A methionine on a loop of the target, a HypC/HybG/HupF family hydrogenase formation chaperone, sat amid side chains from all three CDRs and the framework of the starting nanobody. All structures and effects on binding described here were predicted by a computer model, and none was measured in a laboratory.

Target sequence: MCLAVPSKIVEIDGYMATVDVMGLRKQVSLMLLPEEPKIGEYVLVHAGFAINKMEPAEAEEALKIFEKIFREMEEQEKNWQTEA

Starting nanobody: QVQLVESGGGSAQPGGSLRLSCAVSGSLDNIAIVGWFRQAPGKQRELVARIIKSNGGTNYADSVKGRFTISRDNGWNTVYLQSNSLKPEDSAVYYCNVQKEDPERDSFDSYWGQGTQVTVSS

Modelled complex:
């Protein structure tokens, strides 16, 4: 199973939604989902489309993993800047 | 670029039928879904029917289930909406919509036709 970054629905406008991906906002199409999601729910996004709804526990677990990865990336960036 | 031209609209009596066509020209690459929308005067545009390119799956608004059927030709050059058992409430401008994936930008592009008028007399 591919691990994807959960995208939180923060606004719905017809067939489109605004999602929050770890602080970044973007618009996605809801046209591929079998049922319309609700604000606050998490979805998987591919190529601008919401393709699946995520269960809250699954979304929370994935977010923990991505936050850990991003912390590691920030540490490497600080080390690079210090060595330069 | 995709260009969409709707046709097949017109007048019908209650209980009648119309077959709407959406001619799709230009690049068919990355099309994910084709939909029919409609907009009556003073109302918001609403999704009527959609068909998923990858698997042919369809979905309909509750107001048209059992009466309308979305379909396409083998090449996806034309998408149809067979509109049966028409009611005065079905009167609207009908629009074809194509949405393409843009994986490089993790986004989608949306294309609309000019619309075709459907008028069902009371």
């Amino acid at each position: 199973m591919c691990l994807a970054v959960p995208s939180k629905i923060v606004e719905i406008d017809g067939y489109m939604a605004t999602v929050d991906v770890m602080g970044l906002r973007k618009q996605v199409s809801l046209m591929l989902l079998p049922e319309e999601p609700k604000i606050g729910e998490y979805v998987l996004v591919h190529a601008g489309f919401a393709i699946n709804k995520m269960e809250p526990a699954e979304a929370e677990e994935a977010l923990k993993i991505f936050e850990k990865i991003f912390r590691e990336m920030e540490e490497q960036e600080k080390n690079w800047q210090t060595e330069a | 670029q995709v260009q969409l031209v709707e046709s097949g609209g017109g007048s019908a009596q209650p209980g009648g039928s119309l077959r709407l066509s959406c001619a799709v020209s230009g690049s068919l690459d990355n099309i994910a879904i084709v939909g029919w929308f409609r907009q009556a005067p003073g109302k918001q545009r609403e999704l009527v029917a959609r068909i998923i390119k990858s698997n042919g799956g369809t979905n309909y608004a509750d107001s048209v289930k059992g009466r309308f059927t979305i379909s396409r030709d083998n090449g996806w050059n034309t998408v149809y909406l067979q509109s049966n058992s028409l009611k005065p409430e079905d009167s609207a401008v009908y629009y074809c919509n194509v949405q393409k994936e843009d994986p490089e930008r993790d986004s989608f592009d949306s294309y609309w036709g000019q619309g075709t008028q459907v008028t069902v007399s009371s």

Numbering runs sequentially along each chain and follows no antibody scheme. That methionine, target M31, touched binder I33, F37, L47, R50 and Q99, while CDR3 also covered target A47, G48 and F49 and reached target K26. Each variant was built from, and compared with, the best design so far, called the reference.

## Variant 1: I33P+F108L

I33P+F108L was predicted to be harmful. Binder I33 had rested against target M31 and L32, and binder F108 against target M16, V28, S29, G48 and F49. The variant could not be placed reliably, so the cost of a backbone-constraining proline could not be separated from that of losing the ring.

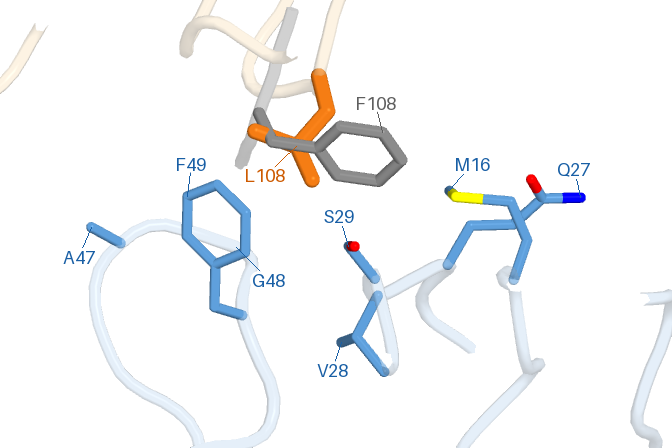
F108L near target M16, S29 and F49, with the old side chain gray, the new one orange and target residues blue. The close-ups each come from a single predicted structure, whose polar contacts are dashed; the text goes by what most predictions agree on, which may be fewer bonds.

## Variant 2: D102S+F108W

The prediction for D102S+F108W was also harmful, with no dependable binding position. Binder D102 had only grazed target A47, so suspicion fell on fitting a larger ring into the closely surrounded site of binder F108, though neither substitution was tested alone.

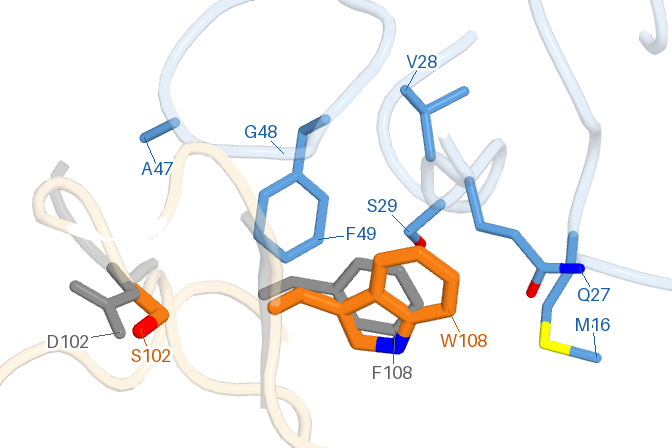
D102S+F108W beside target M16, S29, A47 and F49.

## Variant 3: D106G

On its own, D106G was predicted to be harmful. The aspartate had formed a salt bridge with target K26 and a hydrogen bond to the backbone of target A47. Glycine has no side chain for either and loosens loops, which may explain why the binder's placement became uncertain.

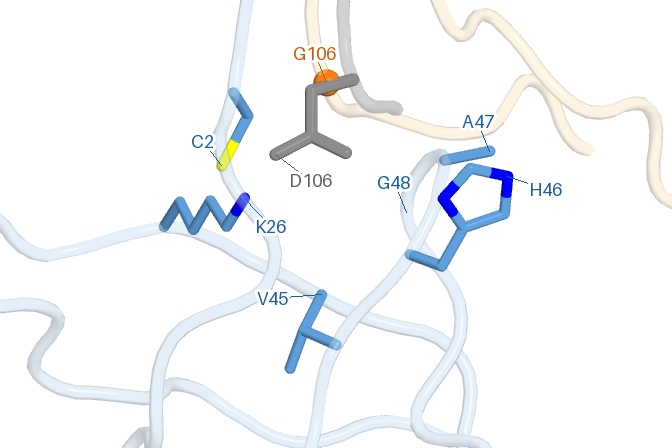
D106G with target K26, H46 and A47.

## Variant 4: S107R

S107R was predicted to be harmless but no improvement, so the reference stayed. Like serine, arginine merely brushed target A47 and G48, suggesting that its charge found no partner. Binder L47 lost contact with target M31 at no evident cost.

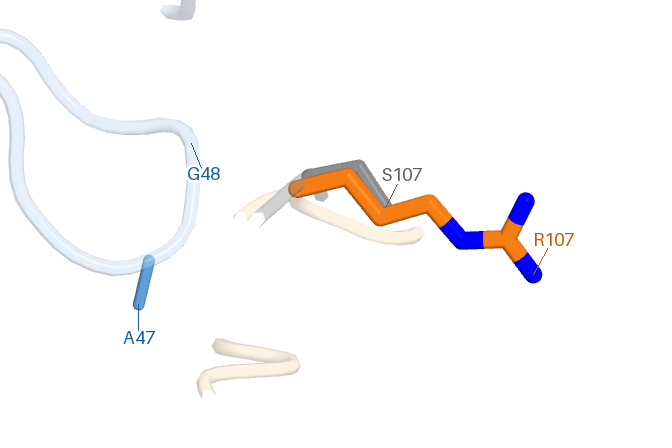
S107R next to target A47 and G48.

## Variant 5: R50H

The model judged R50H harmful. Binder R50 had lain against target M31 and hydrogen-bonded to the backbone of target M31 and L33. No trustworthy complex emerged with histidine, which probably lacked the reach and the multiple donors to span that loop.

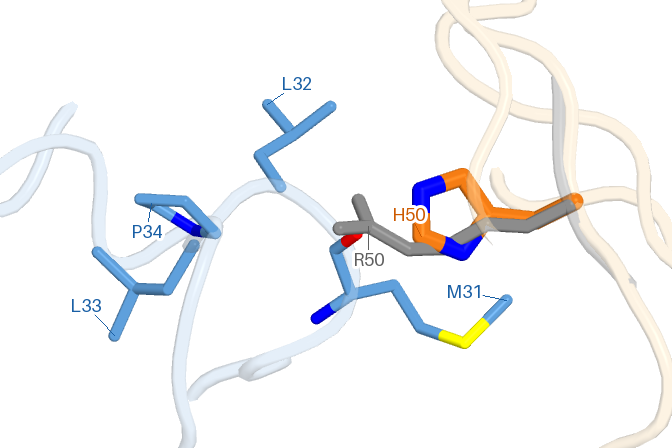
R50H overlaid on the reference pose, by target M31, L32 and L33.

## Variant 6: E101F+D106G

E101F+D106G was predicted to be severely harmful, leaving the binding position unresolved. Binder E101 had leaned on target A47 and F49, and the polar links of binder D106 were again removed. The drop exceeded that of D106G alone, suggesting that phenylalanine added a penalty in this background.

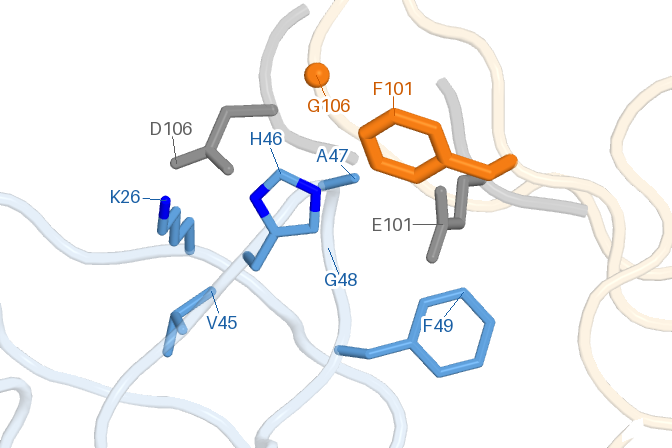
E101F+D106G superimposed on the reference pose, near target K26, A47 and F49.

## Variant 7: R50M+F108H

R50M+F108H came out as very harmful in the prediction, with no reliable fit. Methionine could not supply arginine's hydrogen bonds to the target backbone, and histidine offered a more polar ring where phenylalanine had met target M16, V28 and F49. Either loss could have mattered.

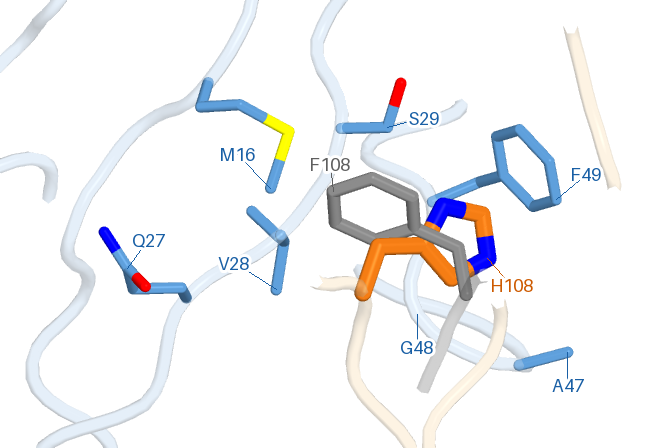
F108H among target M16, V28, S29 and F49.

## Variant 8: P103L+S107D

P103L+S107D was predicted to be helpful and became the reference. Binder P103 had packed against target A47, whereas leucine only skimmed target H46 and A47. Aspartate stayed as marginal to target A47 and G48 as serine had been.

The gains lay elsewhere. New hydrogen bonds joined binder N59 to the backbone of target P34, the backbone of binder D106 to target K26, and the backbones of binder F108 and target A47. Binder L47 and F108 lost their packing with target M31 and V28, respectively. CDR3 may have settled differently, though neither substitution could be credited alone.

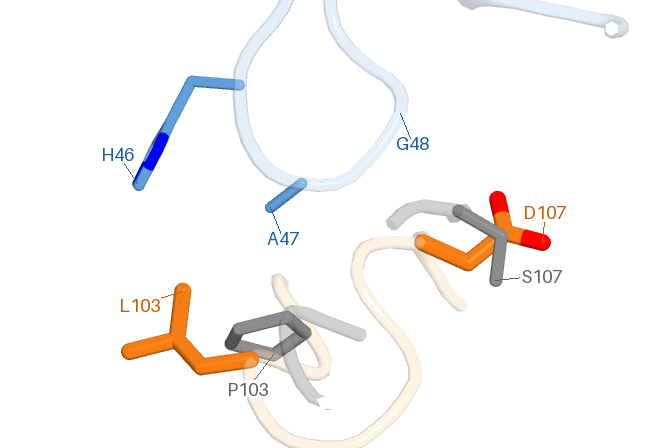
P103L+S107D alongside target H46, A47 and G48.

## Variant 9: I33V

Trimming one carbon with I33V was helpful in the model, and the substitution was carried forward. Valine kept isoleucine's contacts with target M31 and L32, while neighbouring binder A32 now also reached target L32. The smaller hydrophobic side chain may have let CDR1 sit closer.

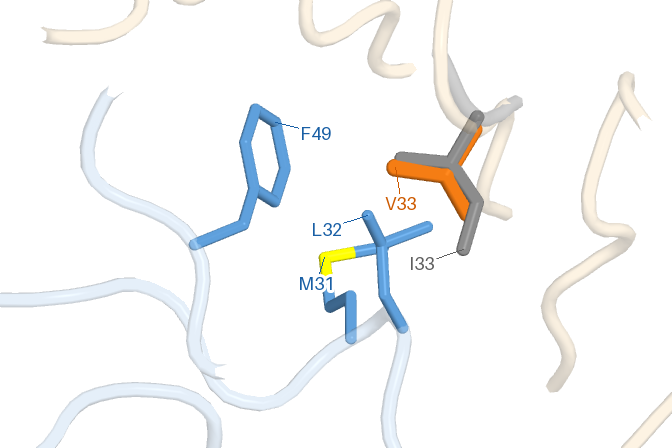
I33V with target M31, L32 and F49.

## Variant 10: Q99F+D107L

Q99F+D107L was predicted to be strongly harmful and yielded no credible complex. Binder Q99 had hydrogen-bonded to target S29 while touching target M31 and F49, and phenylalanine would add bulk without that bond. Binder D107 made little contact, but an indirect role remained possible.

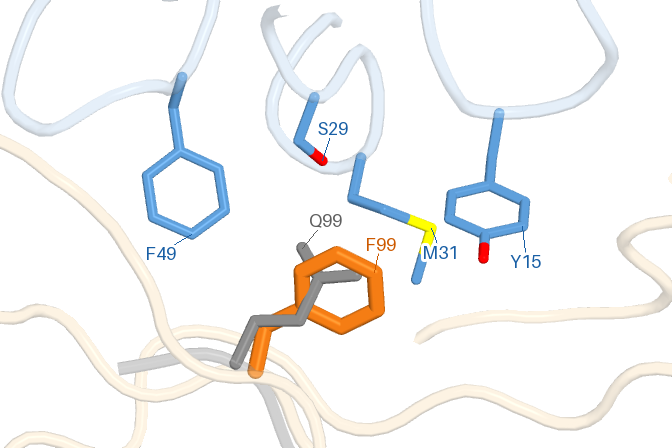
Q99F near target S29, M31 and F49.

## Variant 11: E101I+L103E

The computed effect of E101I+L103E was harmful. Isoleucine preserved the packing against target A47 and F49, and the new glutamate turned a faint contact with target H46 into a hydrogen bond. These contacts did not explain the decline, a reminder that an extra bond need not improve a design.

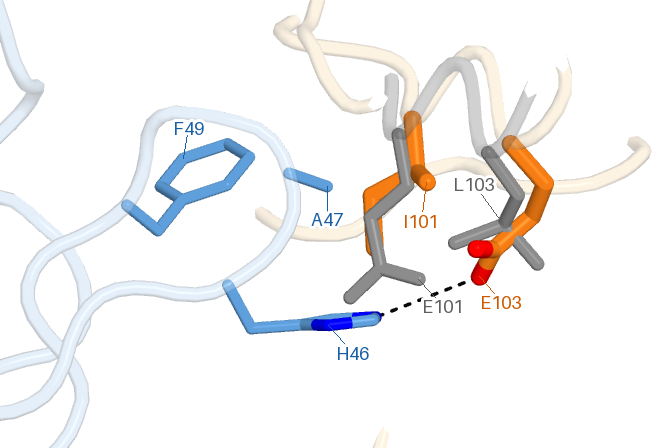
E101I+L103E beside target H46, A47 and F49.

## Variant 12: V33F+D106K

V33F+D106K was predicted to be very harmful, and the binder found no convincing position. Phenylalanine probably crowded target M31 and L32, where valine had fitted. Lysine replaced the acidic partner of target K26 with a like charge, so repulsion may have contributed too.

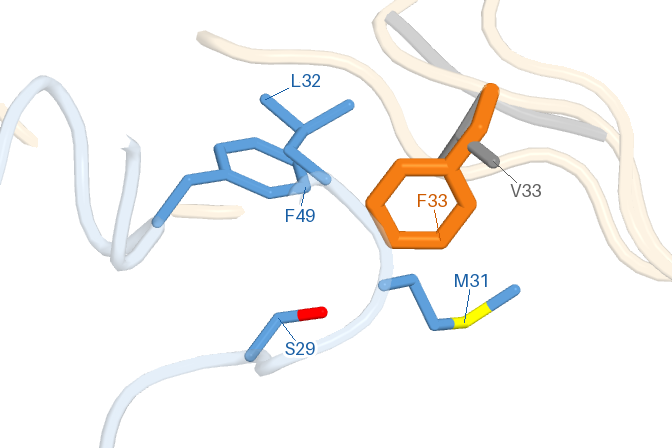
V33F laid over the reference pose, by target M31, L32 and F49.

## Variant 13: R50N+E101N

Modelling found R50N+E101N harmful. Binder N50 kept arginine's packing and backbone hydrogen bond at target M31 but missed target L33, while binder N101 kept target A47 and lost target F49. Binder N59 and F108 also lost their hydrogen bonds. New packing of binder V33 on target F49 and binder L103 on target H46 apparently did not compensate.

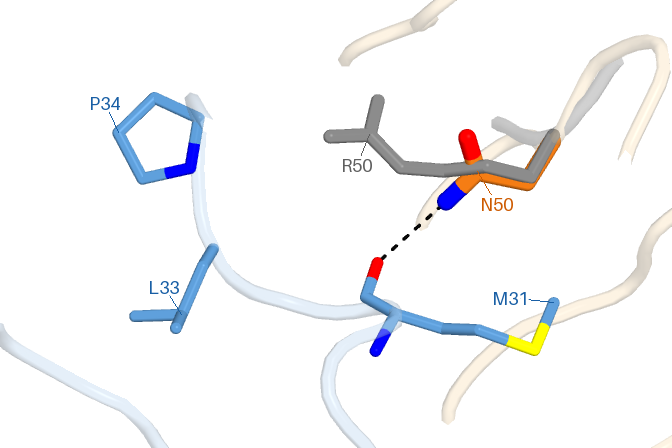
R50N next to target M31, L33 and P34.

## Variant 14: V33L+D106A

V33L+D106A was predicted to be harmful. Leucine still met target M31 and L32, although binder Q99 lost touch with that methionine. Alanine retained the hydrogen bond from its own backbone to target K26 but gave up the salt bridge and the bond to target A47, a plausible cause given the result for D106G.

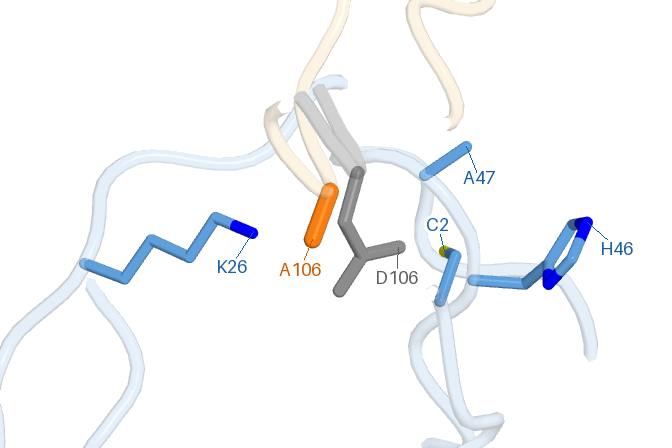
D106A with target K26, H46 and A47.

## Variant 15: A32F+K100F

Adding two rings with A32F+K100F was severely harmful in the prediction. Binder A32 had nestled against target L32 and F49, while binder K100 scarcely reached the latter. Without a dependable structure, crowding around target F49 was only a possible explanation.

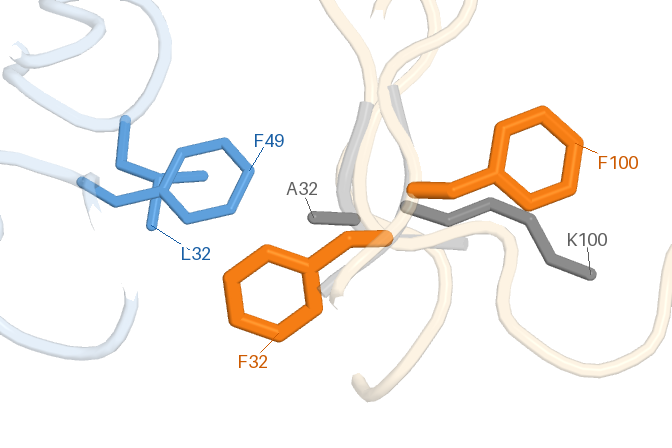
A32F+K100F near target L32 and F49.

## Variant 16: A32F+L103V

A32F+L103V was likewise predicted to be severely harmful. Phenylalanine kept alanine's contacts and added target H46, but binder E101 lost target F49, and valine made no consistent contact where leucine had made faint ones. Both variants containing A32F fared very badly, suggesting that the ring displaced useful neighbours, although it was never tested alone.

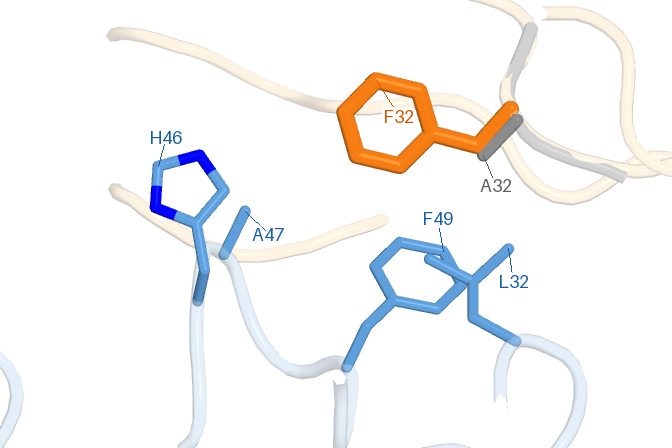
A32F among target L32, H46, A47 and F49.

## Variant 17: E101R

Despite reversing a charge, E101R was predicted to be harmless, roughly matching the reference without replacing it. Arginine lay against target A47 and F49 as glutamate had. This position seemed to use the carbon stem of a long side chain more than its charged tip.

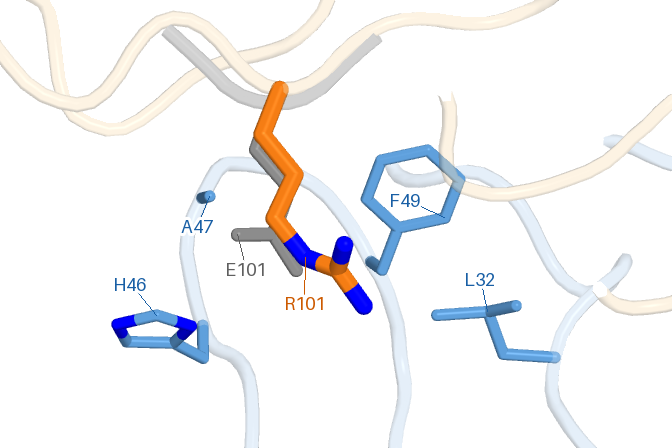
E101R beside target A47 and F49.

## Variant 18: R50M+I52M

The model rated R50M+I52M highly harmful and could not position it with confidence. Methionine again removed the group that bonded to the backbone of target M31 and L33. Replacing the branched binder I52 may also have disturbed its packing against target L32.

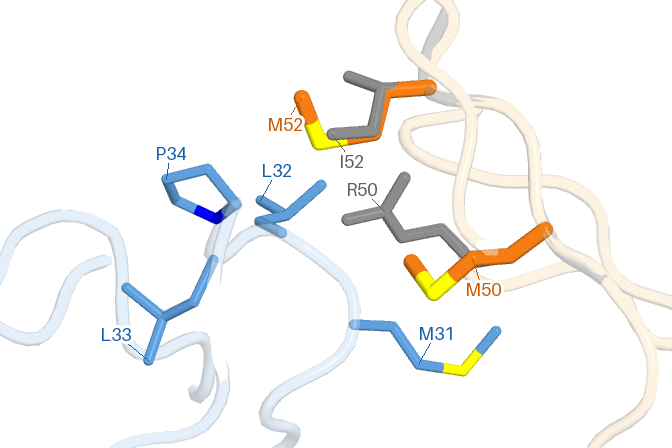
R50M+I52M overlaid on the reference pose, near target M31, L32 and L33.

## Variant 19: N97L+F108L

N97L+F108L was predicted to be helpful and became the reference. Binder N97 had hardly touched target M31, whereas leucine packed against target Y15, a suitable partner for a hydrophobic side chain. Binder L108 lost target M16 but kept target S29, G48 and F49 and the backbone bond to target A47. Binder Q99 lost contact with target M31.

F108L had also appeared in the harmful first variant, so its companion substitution or the intervening changes probably made the difference.

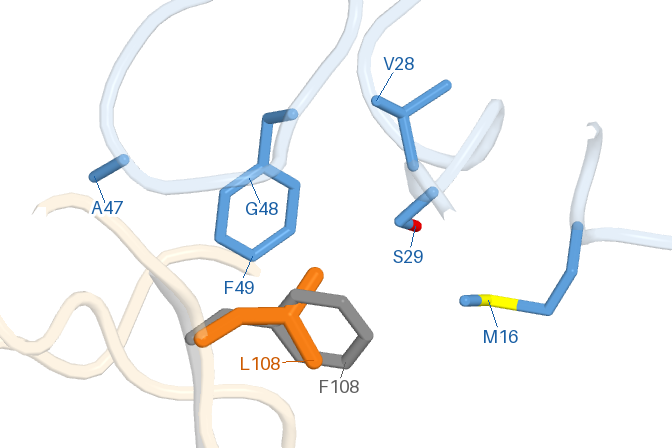
F108L with target M16, S29, A47, G48 and F49.

## The resulting nanobody

The best design carried I33V+N97L+P103L+S107D+F108L. It was predicted to be far better than the start, with a confidently modelled interface.

Final sequence: QVQLVESGGGSAQPGGSLRLSCAVSGSLDNIAVVGWFRQAPGKQRELVARIIKSNGGTNYADSVKGRFTISRDNGWNTVYLQSNSLKPEDSAVYYCLVQKEDLERDDLDSYWGQGTQVTVSS

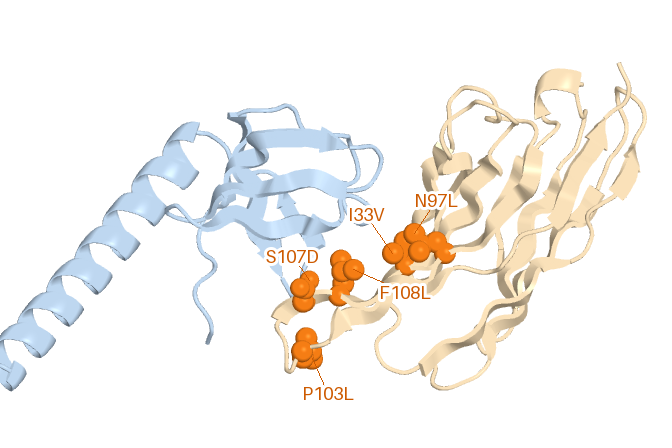
The whole final complex, with the target pale blue, the binder pale orange and side chains that differ from the start as orange spheres.

Around target M31, L32 and Y15, the predictions favored hydrophobic cover, supplied by binder V33, F37, L47, I52, L97 and W112, with valine preferred over isoleucine at position 33. Around target F49, they favored a small binder residue at 32, a long charged one of either sign at 101, and leucine or phenylalanine at 108.

They also favored well-placed hydrogen bonds: binder R50 to the backbone of target M31 and L33, binder N59 to that of target P34, binder D106 and the L108 backbone to that of target A47, and binder Q99 to target S29. Binder D106 had paired with target K26 in earlier references, although that salt bridge was not among the final contacts. Binder L103 and D107 helped as a pair, apparently indirectly.

The substitutions to avoid, on these predictions, were those that shortened binder R50 or removed the acid of binder D106. Phenylalanine at binder positions 32, 33 or 99 also looked risky, though that evidence came only from paired substitutions.